The target is the nitrate/nitrite transporter NrtS from Kordiimonas.

Target sequence: MDKGDHDPSVWELLTARATVRRATRVGLIVGTVLVTINQWEAVSGDAPFDVLKVILTYMVPYCVSSYSAVMAYLEFNKPNTD

Starting nanobody, numbered sequentially along the chain: DVQLVESGGGLVQPGGSLRLSCAASGRTSDIYAMGWFRQAPGKAREFVVAIFDSGMIVDAVSLEGRFTISRDNAKNTVYLQINSLRPEDTAVYYCASRSAYIDDDSGEYRDERYWGQGTLVTVSS

Co-folded model of the target and the binder:
Amino acid sequence: MDKGDHDPSVWELLTARATVRRATRVGLIVGTVLVTINQWEAVSGDAPFDVLKVILTYMVPYCVSSYSAVMAYLEFNKPNTD
Amino acid sequence: DVQLVESGGGLVQPGGSLRLSCAASGRTSDIYAMGWFRQAPGKAREFVVAIFDSGMIVDAVSLEGRFTISRDNAKNTVYLQINSLRPEDTAVYYCASRSAYIDDDSGEYRDERYWGQGTLVTVSS
């Protein structure tokens, strides 16, 4: 792997189709489970949703998945050990 | 050592589809990721897509999701499905794999990438 190869930026890795698809799936699944657990009273109609917490509850797993994609790219493209 | 043999390259028309295969042999049990690069004439080699043992897939944004990677259940063969082929997809496609192991002789940890010979894909109008 030479220095002259085209390396994607972090932006490109975060916006790549596989990254976005997986991060969205993980975010929706994990986020929905956590909102159901942590805001059960709002889900059942006994209380209003805490909108800020709902947003963060979906955003965190999305960001973790996106970070994982960047790390996987770096792992695949790292130099050989000597 | 790991040996990689690509196949499936050839001449296709724009808008067509092609499926590339890469078969690994040798020390295949230590492979934790396999993937594809390509190099167009006169250009730098670029990353296309990779799949890890976990099933995680990483691709390049410039490919617009037209490239789909899959893996044989035996984990020795990966496939690259290329759809909606364009003339700019003309390149030599290389399979690559990464293996991690403890070197029996030195006891040192090794993490190495192996390359195939490449298969030419030509998309002509």

All structures and effects on binding described here are computed, and none has been confirmed by experiment.

Adding R110D to the binder should make binding weaker. Position 110 in CDR3 only grazes target Thr81 and Asp82, whether it holds arginine or aspartate. A negative charge near Asp82 may be unfavorable, and farther away the binder's framework Arg45 loses its salt bridge to target Asp5. The starting sequence remains the working design.

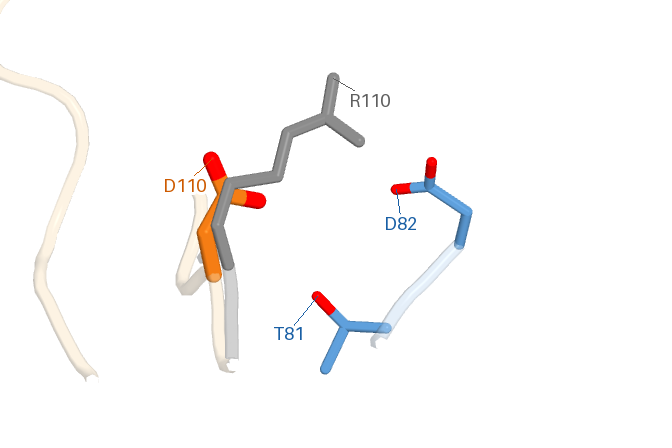
R110D near target Thr81 and Asp82, with the old side chain in gray, the new one in orange and target residues in blue. These views use one predicted model apiece and draw its polar contacts as dashes; the text goes by what most predictions agree on, which may be fewer bonds.

The predicted verdict on Y32L+F52L is that binding is much worsened. In the working design, CDR1 Tyr32 lies against target Glu75 and hydrogen-bonds to it, while CDR2 Phe52 rests on target Ala72. With both rings replaced by leucine, the binder has no reliable placement. Either substitution could be responsible, and neither is kept.

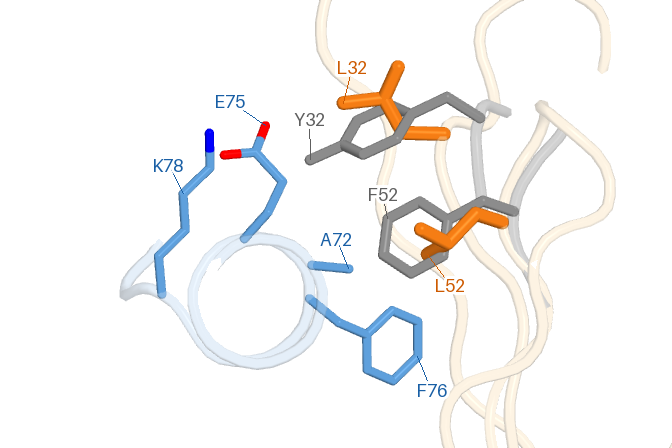
Y32L+F52L laid onto the earlier pose, beside target Ala72, Glu75 and Phe76.

In the D111V variant, the predicted bond with the target is far weaker than in the working design. CDR3 Asp111 forms a salt bridge with target Lys78 and uses its backbone to hydrogen-bond with target Thr81. Valine removes the charge and adds a branch next to the backbone, and no dependable complex emerges. The aspartate seems valuable even though it sits close to the like charge of target Glu75.

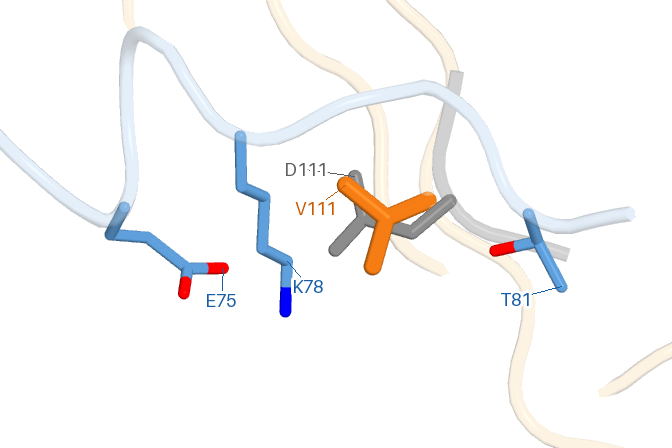
D111V with target Glu75, Lys78 and Thr81.

If the binder is edited by R98E+R110E, it is expected to bind much less strongly. CDR3 Arg98 lies against target Phe76 and Lys78 and donates hydrogen bonds to their backbone, where a helix ends. Glutamate cannot donate these bonds, and the variant finds no convincing pose. The charge also reverses at binder position 110, so the loss cannot be assigned to Arg98 alone.

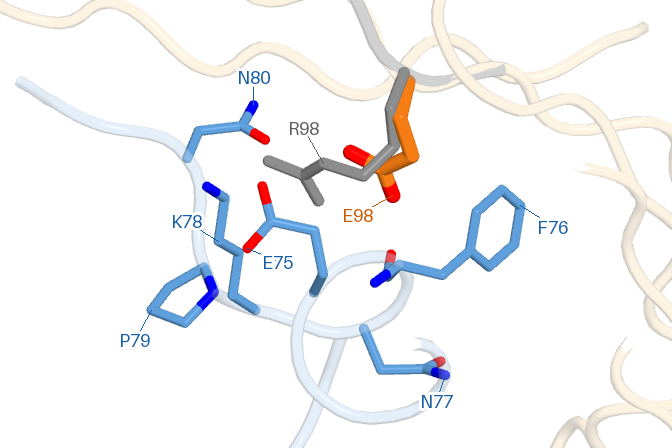
R98E laid onto the earlier pose, beside target residues Glu75 to Asn80.

For M56Q+E112R, the prediction is better binding. CDR2 Met56 touches target Arg22, Ser68, Ala69 and Ala72; glutamine gives up the alanines, stays against Arg22 and hydrogen-bonds to Ser68. In CDR3, Arg112 keeps the glutamate's contact with target Asn80 and adds a salt bridge to target Asp82. The binder's Arg45 also settles against target Asp5. Both substitutions supply a plausible polar partner, though their shares of the gain are unknown. This becomes the working design.

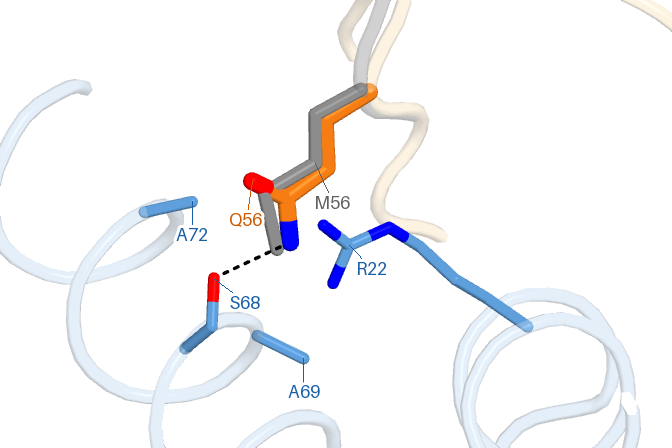
M56Q among target Arg22, Ser68, Ala69 and Ala72.

Introducing R98Y is predicted to lower binding sharply. The binder's Arg98 now changes on its own, and the complex can no longer be modelled with confidence. Exposed carbonyls at the end of a helix suit a flexible, positive hydrogen-bond donor, and a rigid tyrosine probably cannot reproduce that fit to target Phe76 and Lys78.

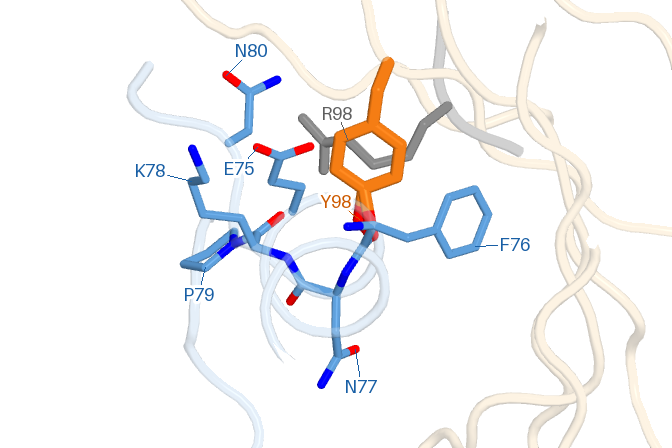
R98Y beside target residues Glu75 to Asn80.

Adding A50V to the binder should make binding tighter. CDR2 Ala50 touches target Phe76, and valine keeps that contact with more hydrophobic surface, probably filling the space around the ring better. The neighbors adjust as well. Binder Val58 meets target Ala69, Arg98 reaches the backbone of target Pro79, and Arg113 leans on Phe76. Meanwhile, binder Phe47 and Phe52 come away from Phe76, and Phe52 also leaves target Glu75. Val50 joins the working design.

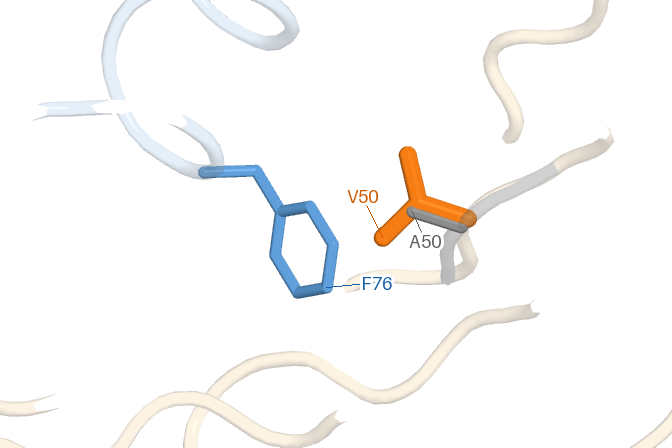
A50V next to target Phe76.

The computed verdict on A96I+R98H is a large loss of binding. CDR3 Ala96 is another small residue against target Phe76, and isoleucine may crowd the ring. Histidine is shorter than arginine and mostly uncharged, so it is unlikely to preserve the bonds to the target backbone. With no trustworthy pose, these explanations cannot be separated, and the pair is dropped.

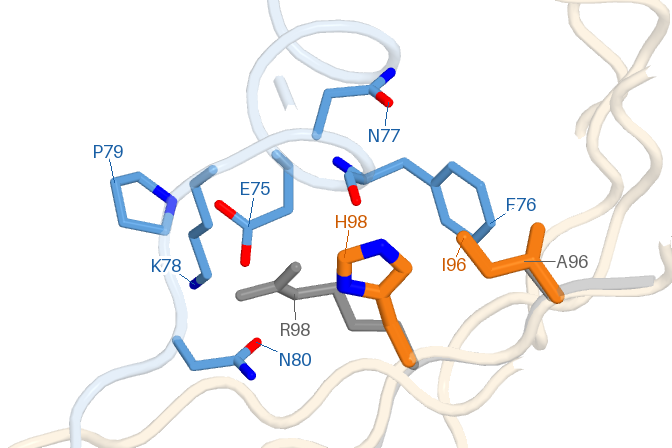
A96I+R98H laid onto the earlier pose, beside target residues Glu75 to Asn80.

In the Y32G+D59T variant, the modelled bond with the target is much weaker than in the working design. Glycine gives up the contacts of Tyr32 with target Glu75. CDR2 Asp59 rests on target Ala18 and hydrogen-bonds to its backbone, whereas threonine only brushes Ala16 and Ala18. Binder Phe52 regains target Phe76, but Ala44 leaves target Asp5 and Arg113 loses its bond to the Phe76 backbone. This design alone cannot show which substitution costs more, and it is set aside.

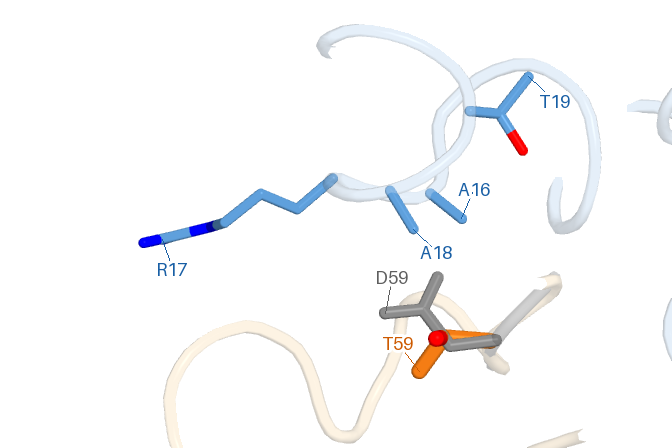
D59T beside target Ala16, Arg17, Ala18 and Thr19.

If the binder is edited by R113Q, it should bind about as strongly as before. CDR3 Arg113 forms a salt bridge with target Asp2, lies against Phe76, and hydrogen-bonds to Asn77 and the Phe76 backbone. Glutamine keeps the bond to the Phe76 backbone and the main-chain link to target Asn80, and trades the rest for a bond to the backbone of target Met1. The positive charge appears dispensable, but with no clear gain the working design stays as it is.

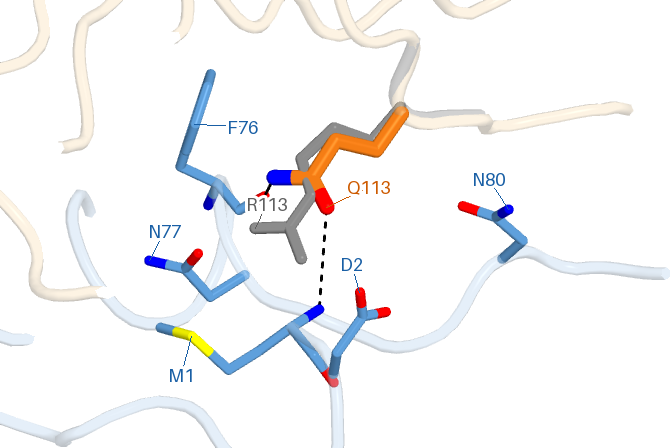
R113Q with target Met1, Asp2, Phe76, Asn77 and Asn80.

For A33S+V58I, the predicted call is far worse. CDR1 Ala33 touches target Phe76, and CDR2 Val58 touches target Ala69. Serine brings a hydroxyl to a hydrophobic contact, while isoleucine adds bulk against a helix. Either might disturb a close fit, but the variant has no well-defined pose to show which, and both are discarded.

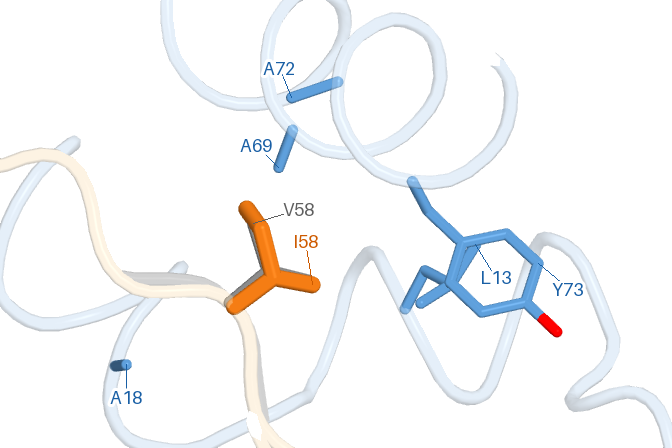
V58I among target Leu13, Ala18, Ala69, Ala72 and Tyr73.

Introducing R113W is expected to lower binding greatly. The hydrogen bonds that binder Arg113 makes around target Phe76 and Asn77 give way to an uncertain complex. Since glutamine is tolerated here, lost charge is an unlikely explanation. More probably, the bulky indole does not fit where a slender polar side chain can.

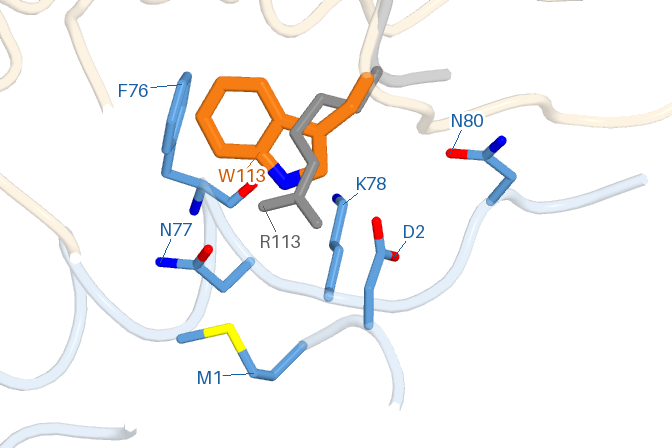
R113W laid onto the earlier pose, near target Met1, Asp2, Phe76 and Asn77.

Adding Q56E to the binder should make binding much weaker. Glutamate keeps the contact with target Arg22 and the hydrogen bond to target Ser68, and even gains a salt bridge to Arg22, so the local contacts do not explain the result. Elsewhere, binder Arg112 loses its salt bridge to target Asp82. Partly burying a charge may also cost more than the new pairing returns. Gln56 stays.

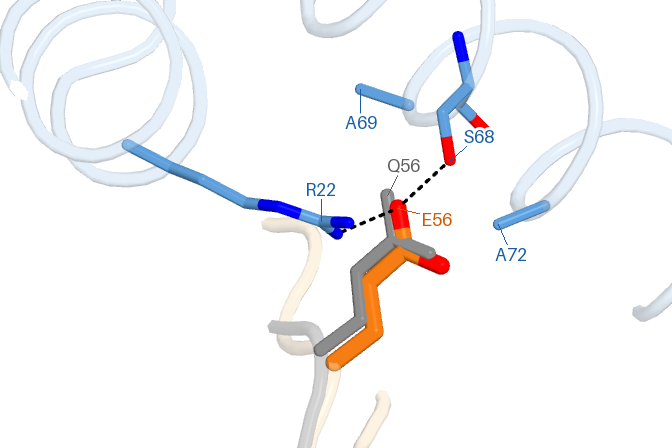
Q56E among target Arg22, Ser68, Ala69 and Ala72.

The predicted verdict on Y32G+R113Q is improved binding. Gly32 has no stable contact with the target, so the tyrosine's bond to Glu75 is gone. Gln113 hydrogen-bonds to target Asn77 and the backbones of Met1 and Phe76, its main chain still holds Asn80, and binder Phe52 returns to Phe76. Because R113Q alone changes little, the gain seems to need Y32G, alone or in concert with it; removing the ring may let the loops settle. This also casts suspicion on D59T in the earlier pairing. Both substitutions enter the working design.

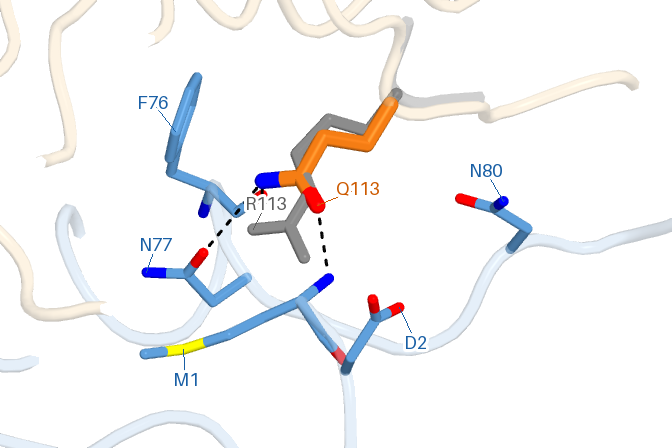
R113Q beside target Met1, Asp2, Phe76, Asn77 and Asn80.

In the R98Y+Y109F variant, the bond with the target is predicted to be far weaker than in the working design. CDR3 Tyr109 rests on target Thr81, and phenylalanine removes only its hydroxyl. Binder Arg98 holds the backbone of target Phe76, Lys78 and Pro79. No credible pose results, as with R98Y alone, so the lost arginine is probably enough to explain it.

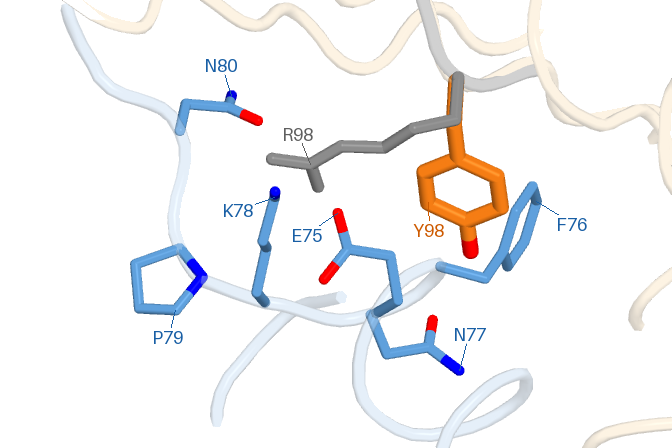
R98Y laid onto the earlier pose, near target Phe76, Lys78 and Pro79.

If the binder is edited by Q56D+R112E, it is expected to bind much less strongly. Aspartate is shorter than Gln56 and may not reach target Ser68, while glutamate replaces the partner of target Asp82 with a like charge. The model cannot place this variant reliably. Glu112 permits a pose in the starting design, so acid at binder position 56 is again suspect, though not isolated here. Neither is kept.

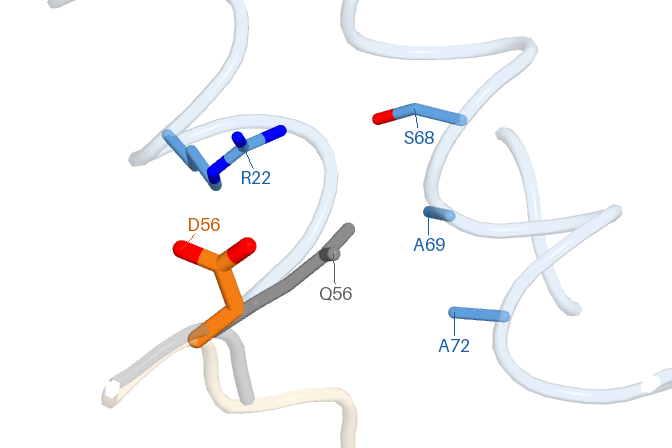
Q56D laid onto the earlier pose, among target Arg22, Ser68, Ala69 and Ala72.

For D111M, the computed call is far worse. The binder's Asp111 pairs with target Lys78 beside its backbone link to target Thr81, and methionine leaves the complex unresolved. Methionine is unbranched, yet it fares as poorly as valine, which points to the lost carboxylate more than to shape.

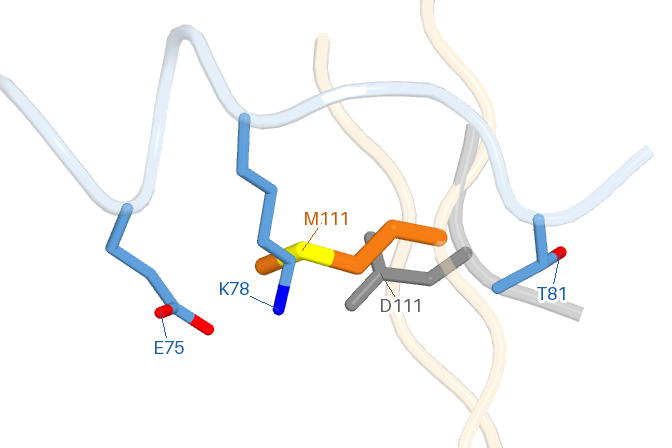
D111M with target Glu75, Lys78 and Thr81.

The best design overall carries Y32G+A50V+M56Q+E112R+R113Q. It is predicted to bind far better than the start, with moderate confidence in the modelled interface.

Final sequence: DVQLVESGGGLVQPGGSLRLSCAASGRTSDIGAMGWFRQAPGKAREFVVVIFDSGQIVDAVSLEGRFTISRDNAKNTVYLQINSLRPEDTAVYYCASRSAYIDDDSGEYRDRQYWGQGTLVTVSS

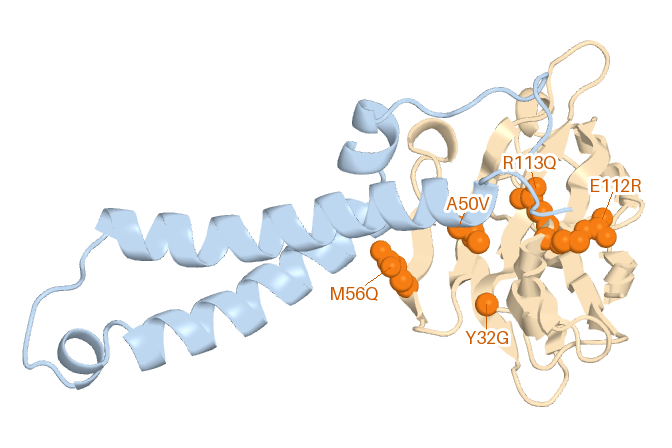
The final complex, with the target in pale blue, the binder in pale orange and side chains that differ from the start as orange spheres.

The predictions favor a binder that encloses target Phe76 in a close hydrophobic pocket, formed here by Ala33, Phe37, Val50, Phe52 and Ala96. Valine is preferred to alanine at position 50. Designs that alter Ala33, Phe52 or Ala96 fare badly, though always with a second substitution present.

Along the end of that helix and the target's tail, the predictions favor well-placed polar groups: Arg98 for the backbone of Phe76, Lys78 and Pro79, Asp111 for Lys78, and probably Arg112 for Asp82. Binder position 113 accepts arginine or glutamine, and position 32 can shrink to glycine alongside Gln113. At the other side of the interface, neutral Gln56 suits target Arg22 and Ser68, and Asp59 appears worth keeping for the backbone of target Ala18.

The modelled results argue against replacing the binder's Arg98, putting a hydrophobic residue at 111 or tryptophan at 113, and introducing acids at 56 or 110, even where a new salt bridge looks attractive.